The target is a carboxymuconolactone decarboxylase family protein from a Chloroflexota bacterium.

Target sequence: MTLHQAEESKARGRAVRKAISGSEGSRSTGNAAGLDMVPGLEEFVIGFNFGEIWSRERIDLKTRCMIVLGMMTALGRTPQVGAYTRYALHLGITPEEIAEVFMQAIPYAGLPAAFNAMQAGSDVFKEQGVTVNMEA

Starting nanobody, numbered sequentially along the chain: QVQLQESGGGLVQAGGSLRLSCKASGITSRDHIMTWYRQAPGKERELVALITSRGLTSTVDSVKGRFTISRDNVQNTVYLEMNNLKPEDTAVYYCNAYIRDTRTYYWGQGTQVTVSS

A model of the two together, with the target as the first chain:
Amino acid sequence: MTLHQAEESKARGRAVRKAISGSEGSRSTGNAAGLDMVPGLEEFVIGFNFGEIWSRERIDLKTRCMIVLGMMTALGRTPQVGAYTRYALHLGITPEEIAEVFMQAIPYAGLPAAFNAMQAGSDVFKEQGVTVNMEA
Amino acid sequence: QVQLQESGGGLVQAGGSLRLSCKASGITSRDHIMTWYRQAPGKERELVALITSRGLTSTVDSVKGRFTISRDNVQNTVYLEMNNLKPEDTAVYYCNAYIRDTRTYYWGQGTQVTVSS
């Protein structure tokens, strides 16, 4: 990674972070210990993940968030399912749309992965005072 | 092909305000970043603020709360609203366009901002 691109990449990454989470920081329940352990890792995550990948505009932030949520569900990364459920709500993705992402995992990743993700998502919904109504 | 033209610089007293404009032409890419940089005499050029084609913005800490970047897609113009100006804001301000698909940077000629105490 070149140094000039690192600074511009970090600036783009902070713009994306503000949009998805309401803050320029990159910390979440799923990554805080790792970011503390390795100096410079947070700046790398901001610059690379958010500044070079998330900032790409062929698809929008909502679409990117739902893709990540689906991947974390399929891989069983429940701390990240929680974090990305929180980002999804901040982006204006409805609880019902989030539940559909979990439903989509059933035929491809299996019911246990989907149920684990649904539990993590449900915990976030309760924390934020949000209800899911799949029958509306 | 891509051309950037800055305007709106000048001399202003500390505490005052200016609005810089960067009129852009020839940008056809949907994925581009518009950035204001500044360079004071004898110093390295520094990033001040950026705005994505989608309107997402970032500003550096030293100007946060005082400078606001925005864009008008009808006029193809990017603005830097500078409030509560300080002598340390004195610099040549450059508009930059980064076109992600071609990984190419384009620069304007710059506009001078001078803040007197």
């Amino acid at each position: 990674m070149t140094l000039h691109q690192a600074e511009e990449s970090k600036a783009r990454g902070r713009a994306v972070r503000k949009a998805i989470s309401g803050s320029e920081g990159s910390r979440s329940t799923g990554n805080a210990a790792g970011l503390d352990m390795v100096p410079g890792l947070e700046e790398f995550v901001i610059g690379f993940n958010f500044g070079e990948i998330w900032s790409r505009e062929r698809i929008d932030l909502k679409t990117r968030c739902m893709i990540v949520l689906g991947m974390m569900t399929a891989l069983g990364r429940t701390p990240q399912v929680g974090a990305y459920t929180r980002y999804a709500l901040h982006l204006g993705i409805t609880p019902e749309e989030i539940a559909e992402v979990f439903m989509q995992a059933i035929p491809y990743a299996g019911l246990p992965a989907a149920f684990n993700a649904m539990q993590a998502g449900s915990d976030v919904f309760k924390e934020q005072g949000v209800t899911v109504n799949m029958e509306a | 092909q891509v051309q950037l033209q800055e305007s709106g610089g000048g001399l202003v007293q500390a505490g005052g305000s200016l609005r810089l404009s960067c009129k852009a032409s020839g940008i056809t890419s949907r994925d581009h970043i518009m950035t204001w940089y500044r360079q004071a005499p004898g110093k390295e050029r520094e990033l001040v603020a950026l705005i994505t084609s989608r309107g997402l913005t970032s500003t550096v800490d030293s100007v946060k709360g005082r400078f606001t970047i925005s864009r008008d897609n009808v006029q193809n113009t990017v603005y830097l609203e500078m409030n509560n100006l300080k002598p340390e804001d004195t610099a040549v301000y450059y508009c930059n366009a980064y076109i992600r698909d071609t990984r190419t940077y384009y620069w304007g000629q710059g506009t001078q901002v001078t803040v007197s105490s």

Every structure here is a computed model, and every statement about binding is a prediction drawn from it rather than a measurement.

Round 1 changes Y to H at position 98, in CDR3, for a predicted gain. The tyrosine only grazes target R12, whereas the histidine packs against target E8 and hydrogen bonds to it. Binder Y37 gives up its own bond to E8 and lies against target H4, and binder D31 loses a backbone bond to target E57. The compact imidazole seems a good partner for the E8 carboxylate, and H98 enters the parent sequence.

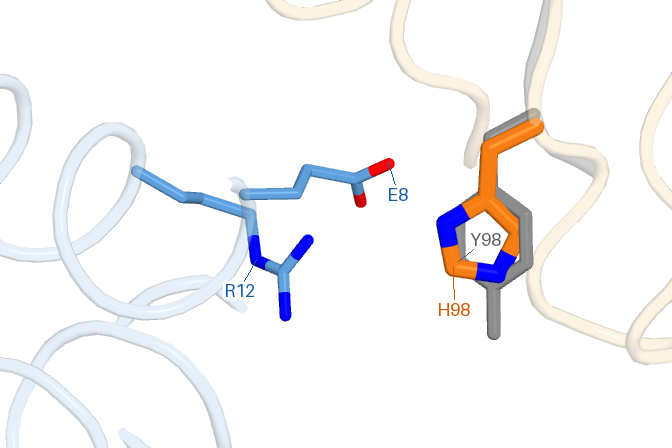
Y to H at position 98 near target E8 and R12, with the old side chain gray, the new one orange and target residues blue. The close-ups each come from a single predicted structure, whose polar contacts are dashed; a bond that most other predictions lack is treated as absent in the text.

Round 2 changes T to Y at position 52, in CDR2, and predicted binding is much weaker. The threonine lightly brushes target R12 and E57. With tyrosine the model finds no reliable placement for the nanobody, perhaps because the ring needs more room than this spot offers.

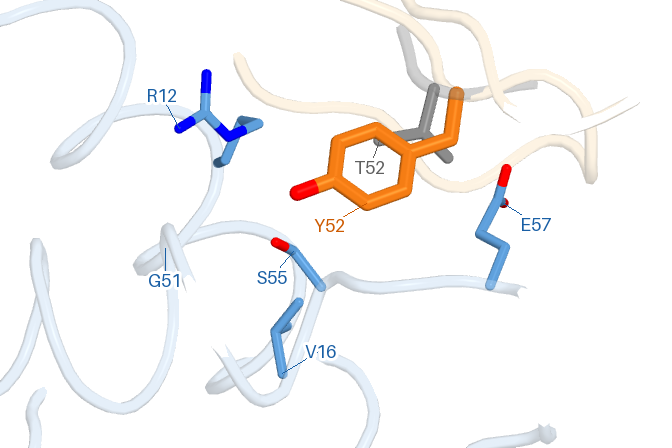
T to Y at position 52, with target R12, V16, G51, S55 and E57.

In round 3, S to N at position 58, in CDR2, strengthens predicted binding. The serine bonds to the backbone of target A11 and rests on A11 and A15. Asparagine drops that bond but keeps the packing, extends it to target R14 and hydrogen bonds to target E24. Its longer polar reach apparently outweighs the loss of a neighboring backbone bond from binder T57 to target K18. N58 is carried forward.

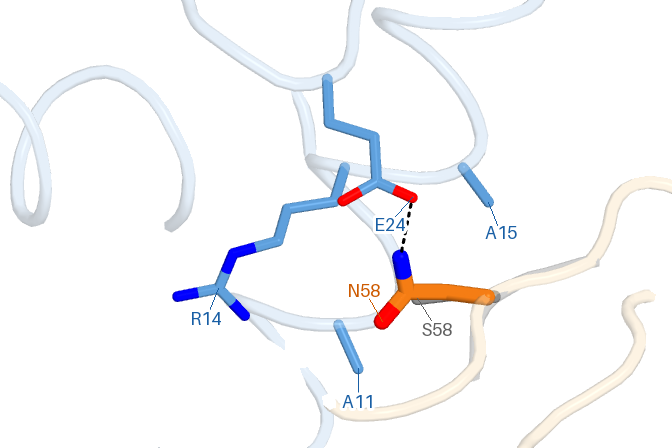
S to N at position 58, with target A11, R14, A15 and E24.

Round 4, R to T at position 30 in CDR1, leaves predicted binding essentially unchanged. Both side chains scarcely reach target E57, so the arginine's charge probably contributes little. The parent sequence keeps R30.

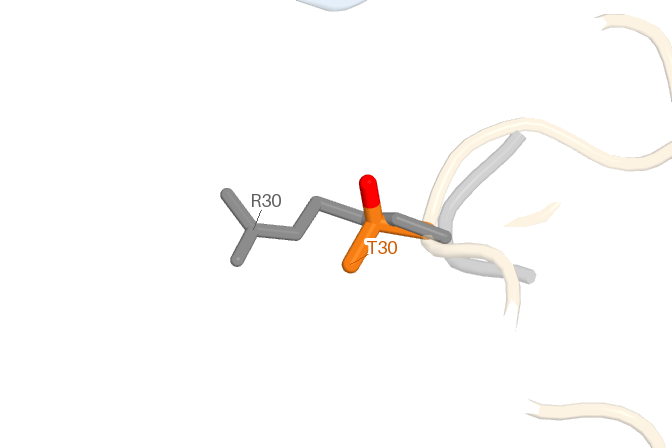
R to T at position 30, with no target residue close enough to draw.

Round 5 changes D to V at position 31, also in CDR1, and brings a large predicted loss. The aspartate packs against target E57 despite their shared negative charge, so removing it might seem helpful. Yet the valine variant cannot be placed on the target with confidence, and the contacts do not explain why.

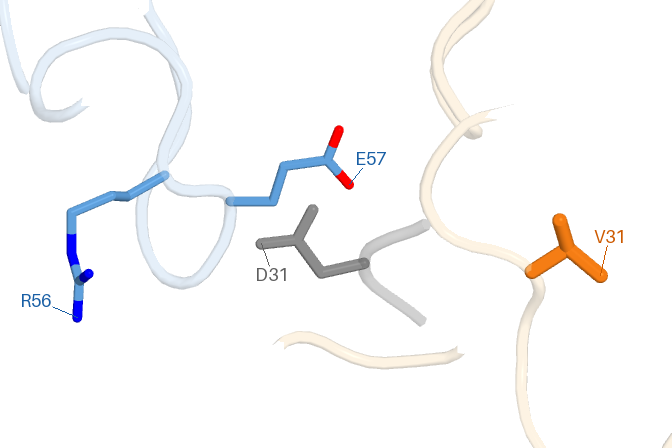
D to V at position 31, with the variant laid onto the earlier design's pose beside target R56 and E57.

With L to A at position 56, in CDR2, round 6 gives much weaker predicted binding. The leucine covers V16 and A19, a nonpolar patch on a target helix. Alanine reaches only target A15, and a new contact from binder R54 to target D60 does not compensate. The likely cost is the hydrophobic surface left uncovered.

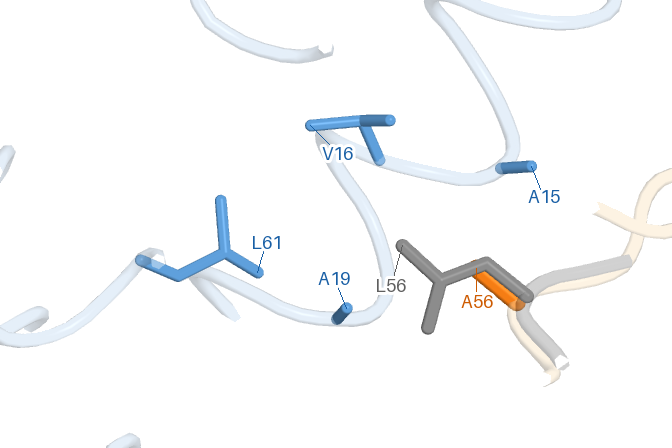
L to A at position 56, with target A15, V16, A19 and L61.

Round 7 changes T to A at position 52, and the result is a predicted loss. Alanine retains the faint contact with target E57 but no longer reaches target R12. Since both a larger and a smaller residue fare worse, threonine may fill this space better than its sparse contacts suggest.

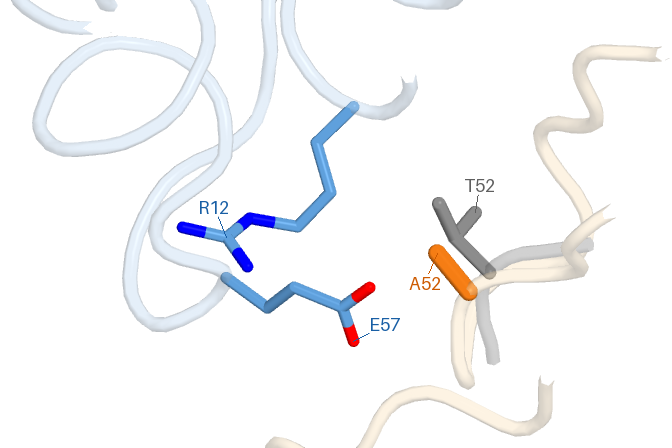
T to A at position 52, with target R12 and E57.

In round 8, R to Q at position 54, in CDR2, makes no appreciable difference to predicted binding. The arginine forms a salt bridge with target E57 and bonds to the backbone of target R56, while glutamine keeps only the packing on E57. Those polar contacts evidently add little, perhaps because water competes for them. The parent sequence stays as it is.

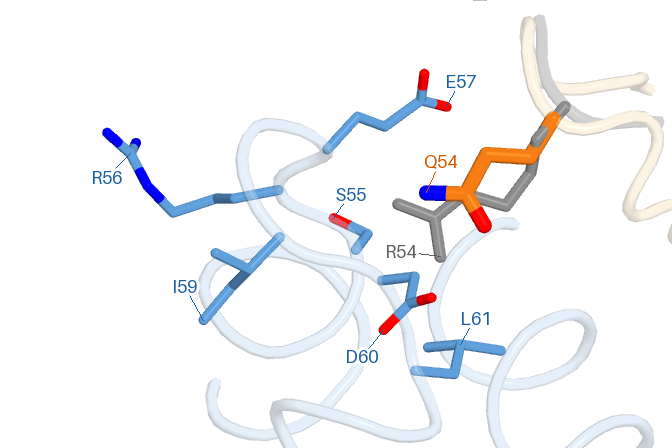
R to Q at position 54, with target S55, R56, E57, I59, D60 and L61.

Round 9 changes N to V at position 58, for a large predicted loss. Valine still sits on target A11 and A15 but loses the packing on R14 and the bond to E24. Serine and asparagine each make a hydrogen bond here and valine's side chain cannot, which suggests that this position needs a polar group.

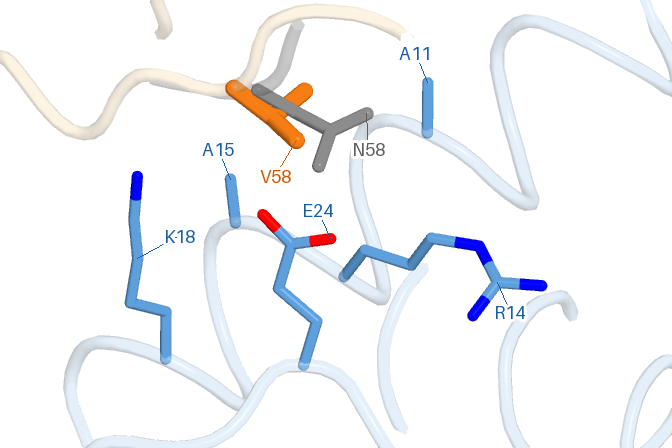
N to V at position 58, with target A11, R14, A15, K18 and E24.

Round 10 combines I to T at position 33, in CDR1, with R to N at position 54, and predicted binding is much stronger. The isoleucine packs on target E8 and R12. Threonine keeps the E8 contact and hydrogen bonds to R12, offering a hydroxyl to charged neighbors. N54, like the earlier glutamine, retains only packing on target E57.

Elsewhere, binder R45 gains a backbone bond to target H4, binder T52 settles against R12, and binder R100 forms a salt bridge with target E52. The new bond at position 33 is a plausible contributor, but neither change is tested alone, so the credit belongs to the pair. Both join the parent sequence.

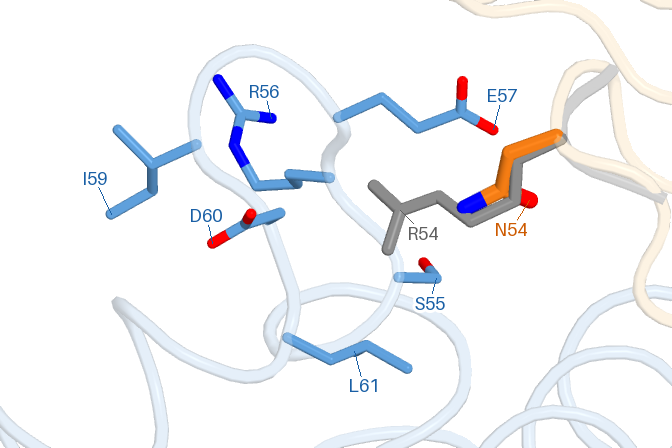
R to N at position 54, with target S55, R56, E57, I59, D60 and L61.

In round 11, L to M at position 56 weakens predicted binding. Leucine now packs on target A15, V16 and A19, and methionine holds only the last two. A branched side chain probably fits this patch more snugly than a flexible, linear one.

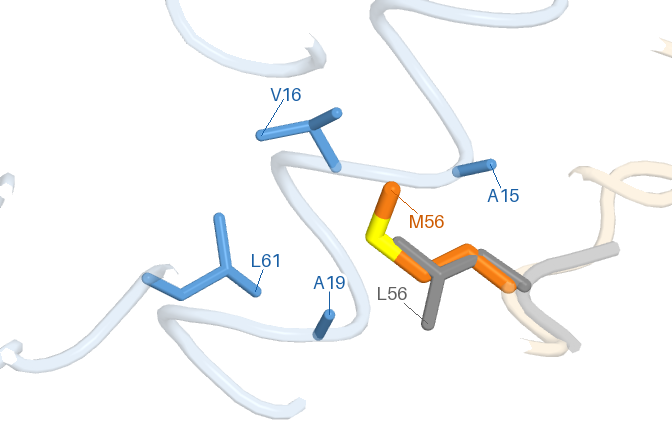
L to M at position 56, with target A15, V16, A19 and L61.

Round 12 pairs D to Y at position 31 with L to M at position 56, giving a predicted loss. In the current parent sequence, D31 again bonds to the backbone of target E57. Tyrosine removes the charge clash and keeps the packing but loses that bond. Methionine reaches all three target residues this time, though it is unfavorable alone, so the loss cannot be pinned on the tyrosine.

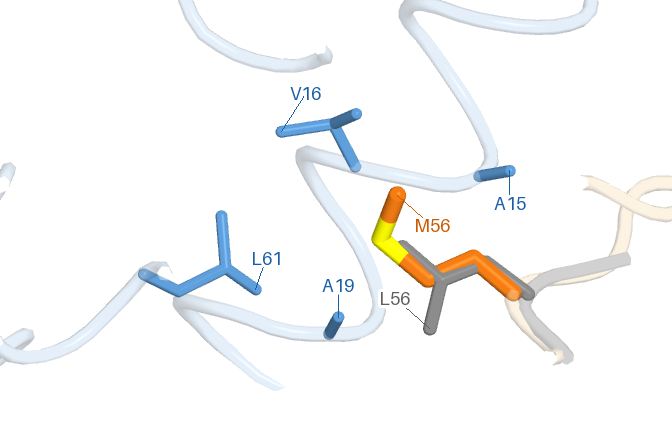
L to M at position 56 in the double variant, with target A15, V16, A19 and L61.

Round 13 changes L to H at position 50, in CDR2, and predicted binding falls sharply. Both residues pack on target E8, A11 and R12, but the surroundings shift: binder T33 trades packing on E8 for a hydrogen bond, and binder R45 loses its bond to target H4. A rigid, polar ring may be a poor match for the methyl of A11 and the aliphatic stems of E8 and R12.

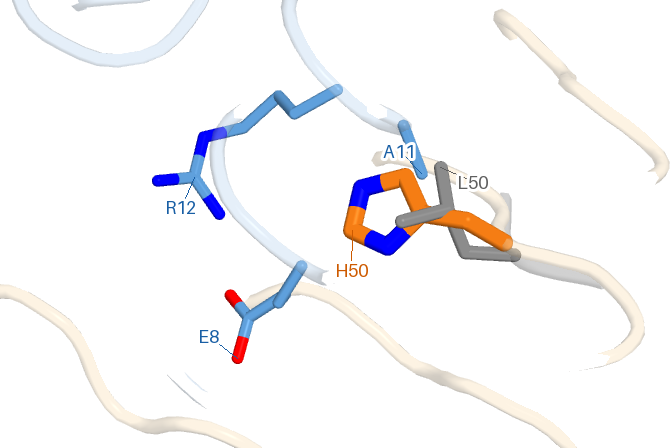
L to H at position 50, with target E8, A11 and R12.

Round 14 makes two CDR2 changes, T to S at position 52 and S to E at position 53, with a large predicted loss. S52 no longer packs on target R12. The original S53 hydrogen bonds to target E57, whereas E53 bonds through its backbone and sets a carboxylate beside that acid. Binder T33 also loses its bond to R12. Repulsion and lost packing may both contribute, and this round cannot separate them.

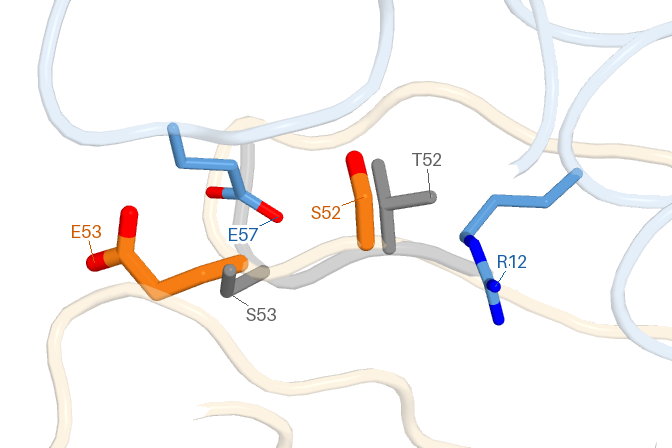
T to S at position 52 and S to E at position 53, with target R12 and E57.

In round 15, L to Y at position 50 leaves predicted binding far weaker. Leucine's packing on target E8, A11 and R12 gives way to a model with no dependable binding orientation. Together with the histidine result, this suggests that rings are hard to accommodate against this part of the helix.

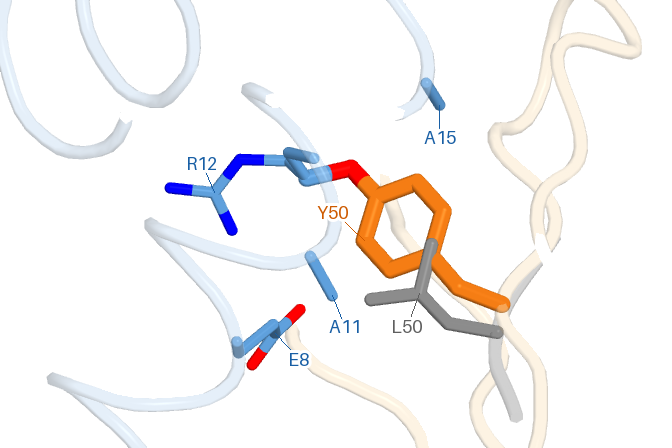
L to Y at position 50, with target E8, A11, R12 and A15.

Round 16 combines D to K at position 31 with R to H at position 100, in CDR3, and predicted binding is weaker. Lysine could in principle pair with target E57, but it only skims S55 through E57 and loses the aspartate's backbone bond. Binder R100 makes a salt bridge with target E52 and hydrogen bonds to the E52 backbone and to S55, while histidine keeps only the packing on target R12. Both changes remove a like-charge contact, apparently too little to repay the lost bonds, though their separate shares are unknown.

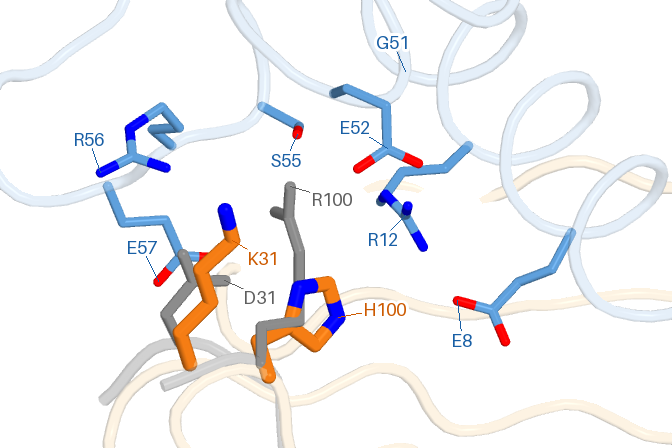
D to K at position 31 and R to H at position 100, with target E8, R12, G51, E52, S55, R56 and E57.

The best design is the one from round 10, carrying T33, N54, N58 and H98. Its modelled interface is confident, and its predicted binding is much stronger than that of the starting nanobody.

Final sequence: QVQLQESGGGLVQAGGSLRLSCKASGITSRDHTMTWYRQAPGKERELVALITSNGLTNTVDSVKGRFTISRDNVQNTVYLEMNNLKPEDTAVYYCNAHIRDTRTYYWGQGTQVTVSS

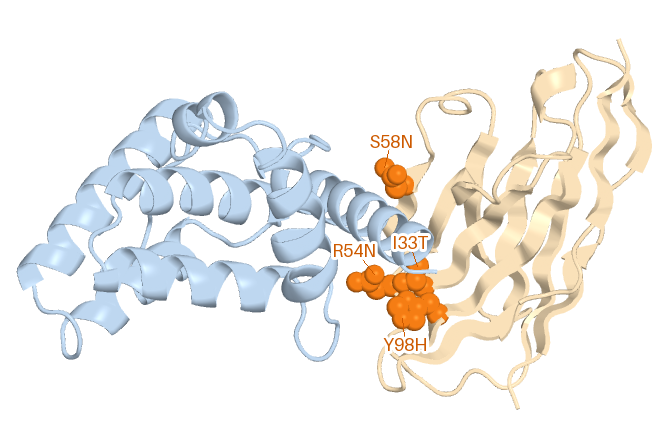
The final complex, with the target pale blue, the binder pale orange and side chains that differ from the start shown as orange spheres.

The predictions favor a binder that covers the target helix from H4 to A19 with well-fitted aliphatic side chains and meets its charged residues with compact polar ones. Leucine is preferred at binder position 50, over target E8, A11 and R12, and at position 56, over A15, V16 and A19. Around them, the models favor H98 bonding to target E8, N58 reaching target E24 and T52 resting on target R12. They also favor T33 bonding to R12, though only as tested together with N54. Framework residues Y37, R45, L47 and K64 add contacts but are never varied.

Near target E52 through E57, the best model retains the hydrogen bonds of binder D31, S53 and R100, although the evidence for the last two comes from paired changes. Positive charge at binder positions 30 and 54 appears dispensable. The predictions argue against rings at 50, a much larger or smaller residue at 52, alanine or methionine at 56, and valine at 31 or 58. They also caution against replacing a residue merely because it sits near a like charge, since it may be making bonds that the substitute cannot.